The target is the archaeal phosphocarrier protein HPr: MERTVTVVPEDGLHARPAATFVDAASNFDAEITVEAVDGSRPPVAADSMLGVTGLGVHGGDEVTLTAEGPDAETALDALENVLSTPAGESDAA

The starting binder is a nanobody, numbered sequentially along its chain: QVQLVESGGGLVQAGGSLRLSCVVSGSISVNYILGWYRQAPGKQRELVAAITKDGRLNYVDSVKGRFTISKDNAKKTVYLQMNSLKPEDTADYFCNLIILGYPLIFVWGQGTQVTVSS

Predicted complex (target, then binder):
Amino acid sequence: MERTVTVVPEDGLHARPAATFVDAASNFDAEITVEAVDGSRPPVAADSMLGVTGLGVHGGDEVTLTAEGPDAETALDALENVLSTPAGESDAA
Amino acid sequence: QVQLVESGGGLVQAGGSLRLSCVVSGSISVNYILGWYRQAPGKQRELVAAITKDGRLNYVDSVKGRFTISKDNAKKTVYLQMNSLKPEDTADYFCNLIILGYPLIFVWGQGTQVTVSS
Repeated sequence: MERTVTVVPEDGLHARPAATFVDAASNFDAEITVEAVDGSRPPVAADSMLGVTGLGVHGGDEVTLTAEGPDAETALDALENVLSTPAGESDAA
Repeated sequence: QVQLVESGGGLVQAGGSLRLSCVVSGSISVNYILGWYRQAPGKQRELVAAITKDGRLNYVDSVKGRFTISKDNAKKTVYLQMNSLKPEDTADYFCNLIILGYPLIFVWGQGTQVTVSS
């Protein structure tokens, strides 16, 4: 199951937004990967901080989320919301 | 704070029906997902069904066609109608709320036991 999402946080998938995304992904049983749409890099595990930050994804970029497992749809709904929500206040800067 | 209180569990014979209820106390100003999970002895907690704020439904294959998740926004209640129950459905059933804020917050109920006898 796949879903393409525009990354809204200005820092992209770095620092606090990446940590939030990785933590959220770890709460689900589904195996989840993330791949930059325009990137030349392979998909990475959504629960890997090193992998996620290594994608080089910035605000405004698109990513493709792929999930497999019994809670895959719920996981994608939650992660899409995380990526589509502006980062919190100062802690994100 | 947000709390979840389940009810409706019990002992039922195979082929029977039960309706679980979960009352949500408190207010949620952001997007969320409500769901039902279950945990059988010696197993990990697993998703059964989920419903988003906008009404999008999600079921695991083993319960499709037998279980129905629904919500009543006025009563702040989520339901799980369980029909054609099987001994394999025996588990502790937990209401779950995922508050889709920053960070994600998972809220769990105390659980209600469902036992299906043959």

All the structures and binding effects here come from computation, and none has been measured.

The first round changes binder Arg56, in CDR2, to Pro. The arginine lies against the target's Asp77 and forms a salt bridge with it, though it also sits near the like charge of target Arg3. What the change does, basically, is sharply reduce predicted binding, leaving no reliable docked model. Proline cannot make the salt bridge and also restricts the backbone, and either could be responsible. The starting design stays.

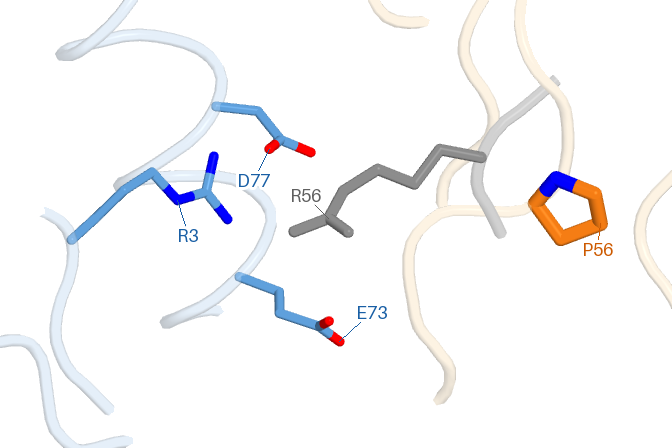
Binder Arg56 to Pro, laid onto the earlier pose near target Arg3, Glu73 and Asp77, with the old side chain gray, the new one orange and target residues blue. These views use one predicted model apiece and draw its polar contacts as dashes; some don't hold up in repeat predictions, and the text doesn't count them.

Next come three changes in CDR3: Ile98 to Pro, Leu100 to Thr and Phe106 to Tyr. On the target, Ile98 touches Phe28, Leu100 touches Ala78 and Asn81, and Phe106 touches Asn27 and Phe28. This mutant is predicted to bind far less avidly than the starting design, and it finds no convincing placement. Several hydrophobic contacts are disturbed together, so no one change can be blamed.

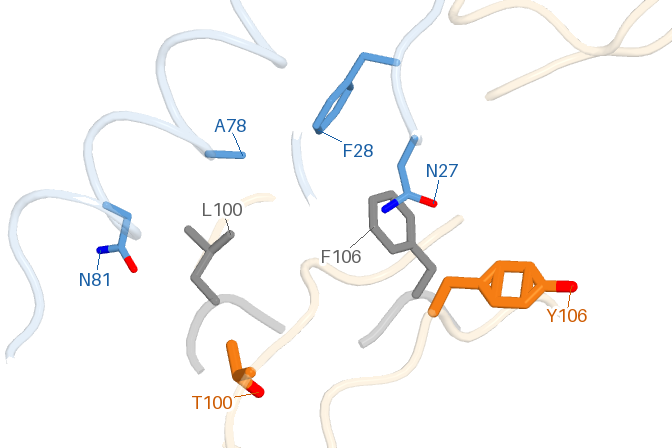
Binder Phe106 to Tyr and Leu100 to Thr, laid onto the earlier pose beside target Asn27, Phe28, Ala78 and Asn81.

Round three changes only Ile98, the binder residue resting on target Phe28, to Arg. The computed outcome for engagement of the target is a large loss, with no dependable structure of the complex. A long, charged side chain is probably a poor substitute for a compact hydrocarbon against that aromatic ring.

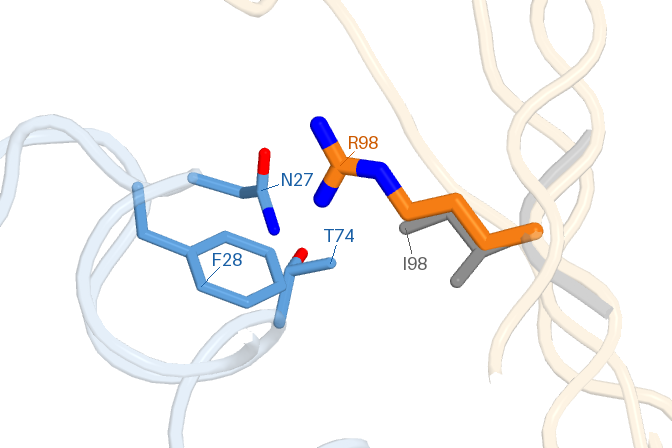
Binder Ile98 to Arg, laid onto the earlier pose near target Asn27, Phe28 and Thr74.

Round four combines Thr52 to Tyr, Ile98 to Ser and Phe106 to Leu. Thr52, in CDR2, leans on target Asp77, while the other two share target Phe28. For this variant, predicted affinity declines steeply and the docking becomes uncertain. Shrinking both partners of Phe28 could contribute, as could the extra bulk at binder position 52.

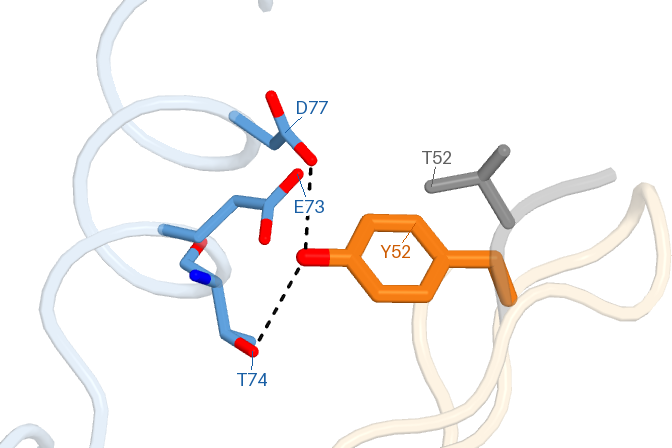
Binder Thr52 to Tyr, with target Glu73, Thr74 and Asp77.

Then we have Asn58 to Gly, Leu100 to Phe and Tyr102 to Pro. Asn58, in CDR2, touches target Glu73 and hydrogen-bonds to Thr74. In CDR3, Leu100 meets target Ala78 and Asn81, and Tyr102 meets Arg16 and Thr20. Given these changes, the binder is expected to bind much worse, and no trustworthy pose emerges. The loss of a hydrogen-bonding side chain, a bulkier ring and a constrained loop are all possible causes. We are still on the starting design.

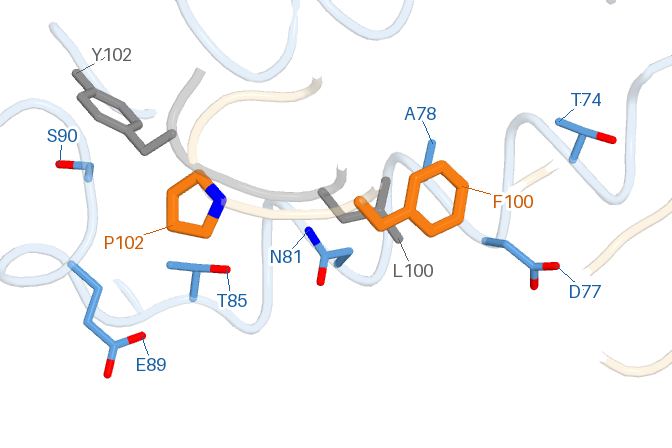
Binder Tyr102 to Pro and Leu100 to Phe, with target residues including Ala78, Asn81, Thr85 and Ser90.

Round six takes binder Tyr102, which lies against target Arg16 and Thr20, to Arg. In this variant, predicted recognition of the target is better. The arginine keeps the Thr20 contact, reaches target Thr85 and Asp91, and hydrogen-bonds to the backbone of Thr85 and Pro86, while its own backbone bonds to that of Ser90. Its length and hydrogen-bond donors seem to help it hold the target's C-terminal stretch. This becomes the best design so far.

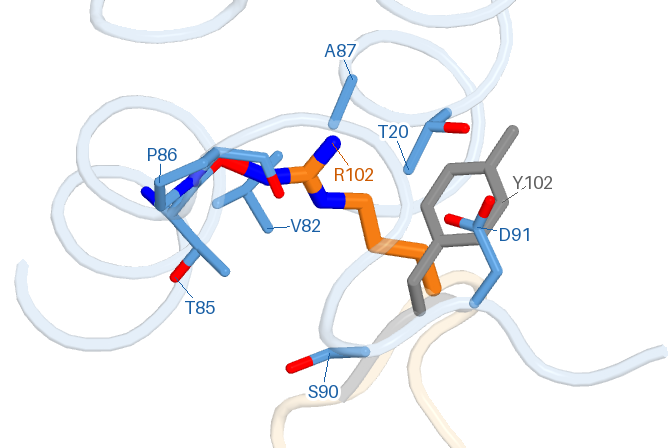
Binder Tyr102 to Arg, with target residues including Thr20, Thr85, Pro86, Ser90 and Asp91.

On that background, Ser29 goes to Arg at a CDR1 position with no consistent contact to the target. What this does, basically, is leave predicted binding about as it was. The arginine finds no lasting partner either, which presumably explains the indifference, and it is not kept.

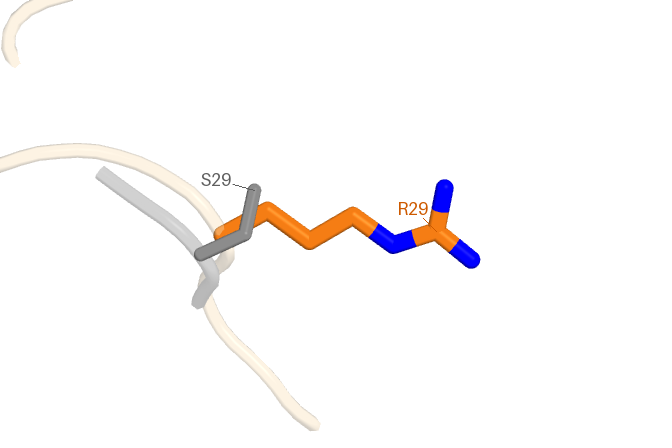
Binder Ser29 to Arg, with no target residue near enough to be drawn.

Round eight changes Asn31, also in CDR1, to Arg. The asparagine only grazes target Asn81. The mutant is predicted to bind far less avidly than the best design so far, and has no credible docked arrangement. Such a light contact hardly explains the loss, though there may be little room here for a long side chain.

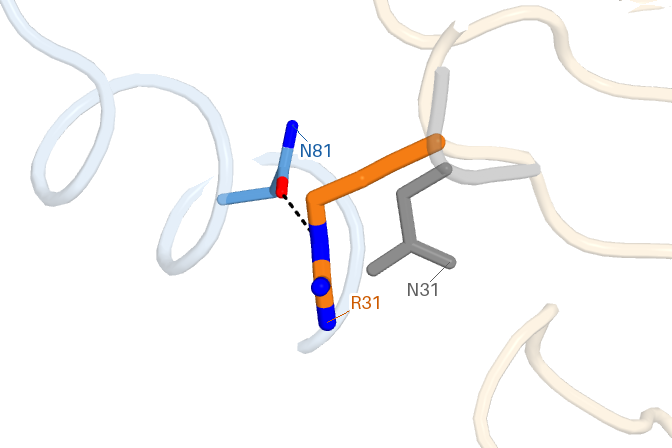
Binder Asn31 to Arg, beside target Asn81.

Round nine brings Thr52 to Leu, Leu100 to Val and Phe106 to Tyr, at binder positions that touch, respectively, target Asp77, Ala78 with Asn81, and Asn27 with Phe28. The predicted outcome for engagement is a heavy loss, and the complex cannot be modelled reliably. Valine may fall short of what Leu100 reaches, and leucine is an unpromising neighbor for a carboxylate, but the effects cannot be separated.

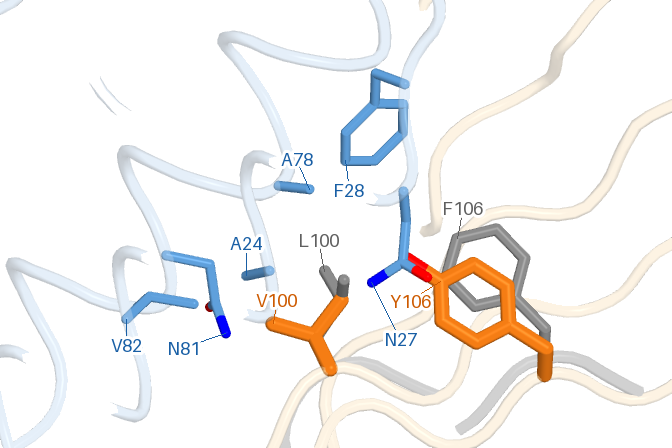
Binder Phe106 to Tyr and Leu100 to Val, laid onto the earlier pose near target Asn27, Phe28, Ala78 and Asn81.

Next, Ile33 goes to Phe. This CDR1 residue sits against Thr74, Asp77 and Ala78 on a target helix. For the Phe33 variant, computed affinity falls a long way, with no secure pose. My guess is that the ring is too big for a spot so close to the helix.

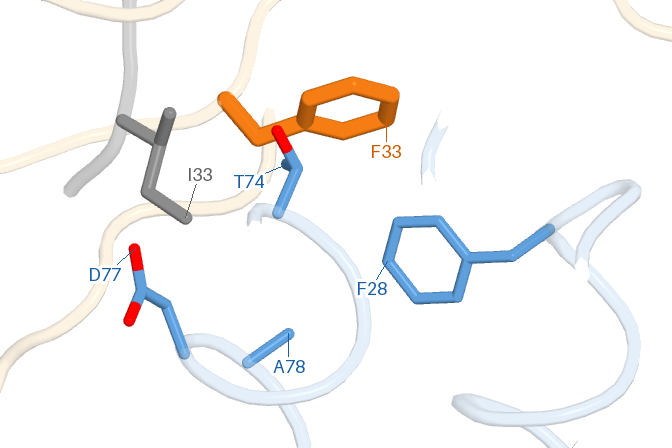
Binder Ile33 to Phe, with target Phe28, Thr74, Asp77 and Ala78.

Round eleven changes Leu104, which in CDR3 touches target Ala24 and Phe28, to Ile. Given this change, the binder is expected to bind worse. Isoleucine keeps Ala24 but loses Phe28. The two side chains are isomers, so shape probably matters here, at least with these neighbors in the loop.

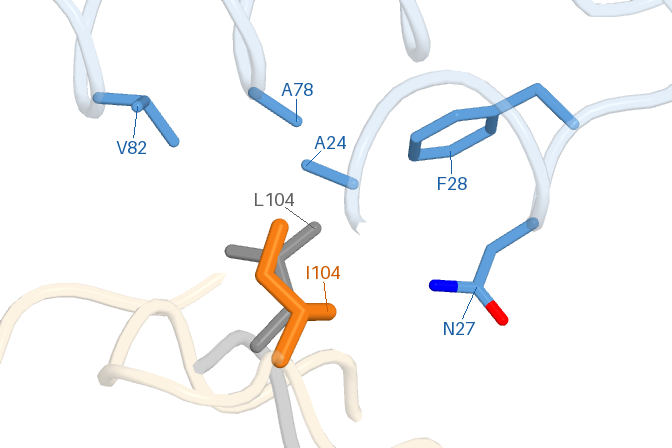
Binder Leu104 to Ile, with target residues including Ala24 and Phe28.

Now Thr52 to Tyr is tried alone, replacing the binder threonine that rests on target Asp77. In this variant, predicted recognition is poorer. The tyrosine touches Asp77 and even hydrogen-bonds to it, but the whole binder shifts. Its Arg56 moves away from target Arg3 and pairs with Glu73, its Gly101 backbone bonds to Asn81, and its Leu104 reaches Ala78. Meanwhile binder Ile33 comes off Ala78 and Asn58 comes off Glu73. Making room for the ring apparently costs more than the new bonds repay.

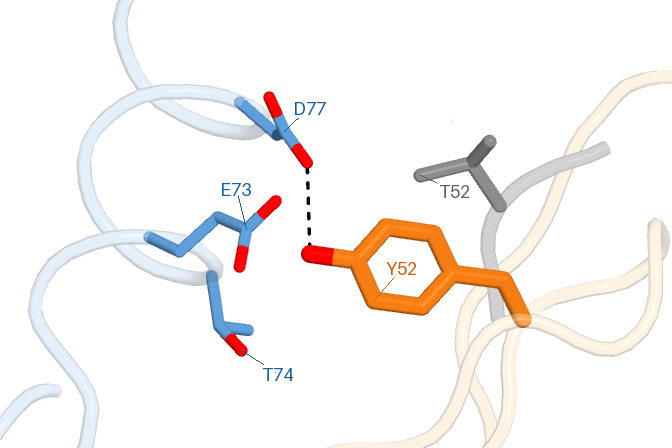
Binder Thr52 to Tyr, beside target Glu73, Thr74 and Asp77.

Round thirteen returns to binder Leu104, on target Ala24 and Phe28, and changes it to Phe. What that does, basically, is reduce predicted binding. The ring keeps Ala24 and picks up target Ala78 and Val82, but it gives up Phe28, and binder Arg102 loses Thr20. The added bulk may unsettle the loop. The best design so far is still the one from round six.

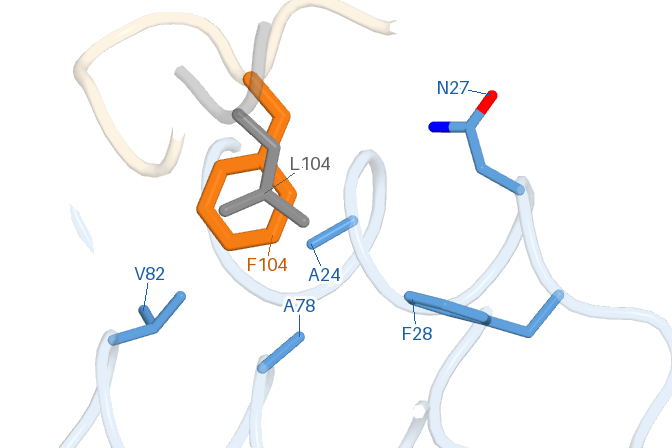
Binder Leu104 to Phe, with target residues including Ala24, Phe28, Ala78 and Val82.

Round fourteen makes three CDR3 changes: Arg102 to Tyr, Leu104 to Val and Phe106 to Asn. Arg102 holds target Thr20 and the C-terminal stretch, Leu104 touches Ala24 and Phe28, and Phe106 touches Asn27 and Phe28. This mutant is predicted to bind far more avidly than the best design so far, and it takes over.

Tyr102 now lies on target Arg16 and Ala19 and retains the backbone bond to Ser90. Val104 touches target Asp23 and Ala24 and bonds to Asp23 through its backbone, while Asn106 hydrogen-bonds to Asn27. In CDR2, Ala50 gains target Thr74, Arg56 adds a salt bridge to Glu80, and Asn58 switches its hydrogen bond from Thr74 to Asp77. Smaller side chains may let CDR3 settle against the helix, trading Phe28 contacts for polar ones. Since Tyr102 restores the original residue, the pair at 104 and 106 is the likely source of the gain, but neither is tested alone.

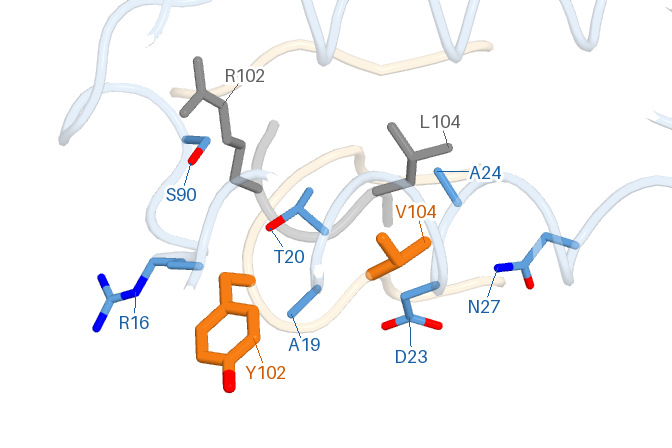
Binder Arg102 to Tyr and Leu104 to Val, with target residues including Arg16, Ala19, Asp23, Ala24 and Ser90.

In this new setting, binder Asn31 touches target Asn81 and hydrogen-bonds to Thr85, and round fifteen changes it to Gly. The computed outcome for engagement is an improvement. Glycine gives up that bond and only brushes Asn81, while binder Asn58 regains its bond to target Thr74. Removing the side chain may let the binder seat more comfortably, which would fit the earlier result with arginine. Gly31 is carried forward.

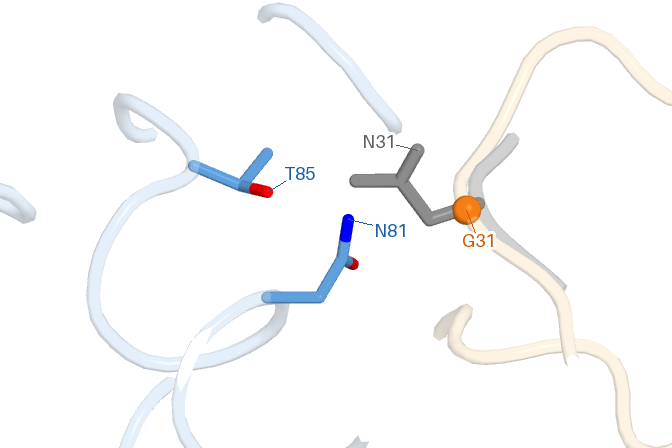
Binder Asn31 to Gly, with target Asn81 and Thr85.

Round sixteen takes that same Gly31, just in reach of target Asn81, to Phe. For this variant, predicted affinity declines. The ring does settle on Asn81, and binder Ile33 gains target Thr74, but Ala50 loses Thr74 and Leu100 loses Val82. Filling this space seems to nudge other parts of the binder off their contacts, so glycine stays.

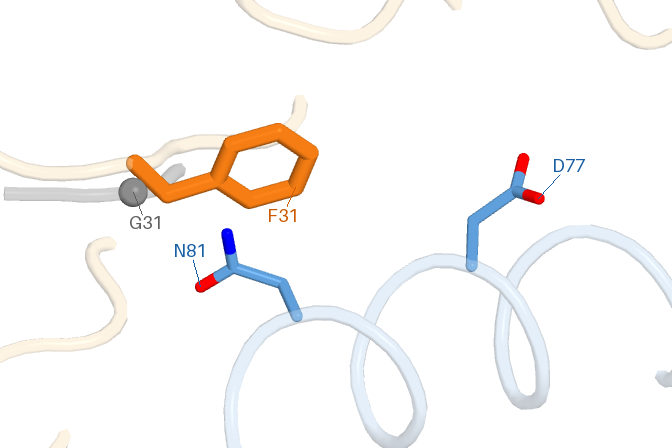
Binder Gly31 to Phe, with target Asp77 and Asn81.

Next is Leu100 to Ile, at the CDR3 position that now spans target Ala78, Asn81 and Val82. With isoleucine there, the binder is expected to bind worse. It keeps Ala78 and Asn81 but misses Val82, although binder Ile33 picks up target Thr74. Leucine branches farther from the backbone, which probably gives it the reach this patch needs.

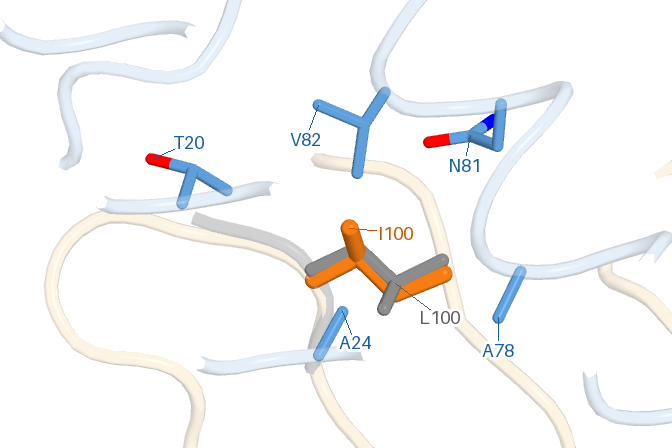
Binder Leu100 to Ile, with target residues including Ala78, Asn81 and Val82.

Round eighteen changes Val30, a CDR1 residue lying against target Ser90, to Ser. In this variant, predicted recognition is essentially intact. The serine just skims target Glu89, Ser90 and Asp91, suggesting that the valine's contact contributes little. The change is not adopted.

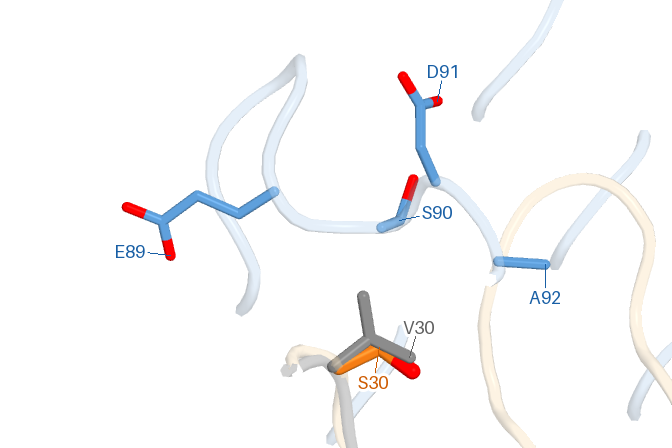
Binder Val30 to Ser, with target Glu89, Ser90, Asp91 and Ala92.

Round nineteen combines Gly31 to Gln, Ile98 to Tyr and Tyr102 to Ile. On the target, Gly31 brushes Asn81, Ile98 touches Phe28 and Tyr102 touches Arg16. What these changes do, basically, is greatly reduce predicted binding, with no well-defined complex. Added bulk at binder positions 31 and 98 would be consistent with earlier losses, though the change at 102 may also contribute.

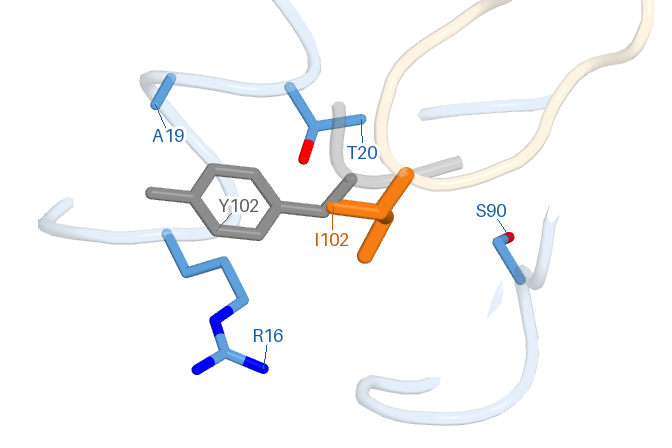
Binder Tyr102 to Ile, with target Arg16, Ala19, Thr20 and Ser90.

The best design overall is therefore the one from round fifteen. It differs from the start by Asn31 to Gly, Leu104 to Val and Phe106 to Asn, is predicted to bind far better, and has a confidently modelled interface.

Its sequence is: QVQLVESGGGLVQAGGSLRLSCVVSGSISVGYILGWYRQAPGKQRELVAAITKDGRLNYVDSVKGRFTISKDNAKKTVYLQMNSLKPEDTADYFCNLIILGYPVINVWGQGTQVTVSS

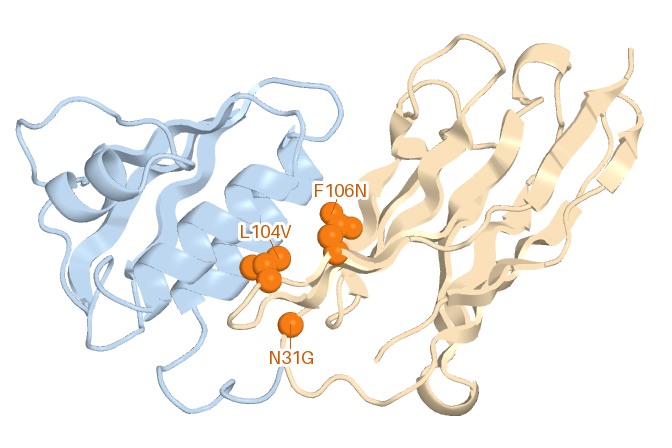
The whole final complex, with the target pale blue, the binder pale orange and the side chains that differ from the start as orange spheres.

What the predictions favor against this HPr is a close fit over two helices, with modest aliphatic side chains on the nonpolar patches. Binder Ile98 covers target Phe28, Leu100 spans Ala78, Asn81 and Val82, and Ile33 rests on Ala78. Every variant that replaces one of these three is predicted to bind less well, even with a swap as mild as Leu100 to Ile.

The acidic side of the target's later helix favors polar partners from CDR2: Arg56 for salt bridges to Asp77 and Glu80, Asn58 for hydrogen bonds to Thr74 and Asp77, and a small Thr52 alongside. Along the other helix, the predictions favor binder Val104 and Asn106 together, bonding to target Asp23 and Asn27. Tyr102 accompanies that pair on target Arg16, although arginine is preferred there in the original loop. Binder position 31 does best with no side chain, while the changes tried at 29 and 30 make little difference.

The things to avoid are large rings at binder positions 31, 33, 52 and 104, arginine at 31 or 98, and proline at 56. An extra local contact or hydrogen bond is not worth having, in these predictions, if the rest of the binder must give up its fit to make it.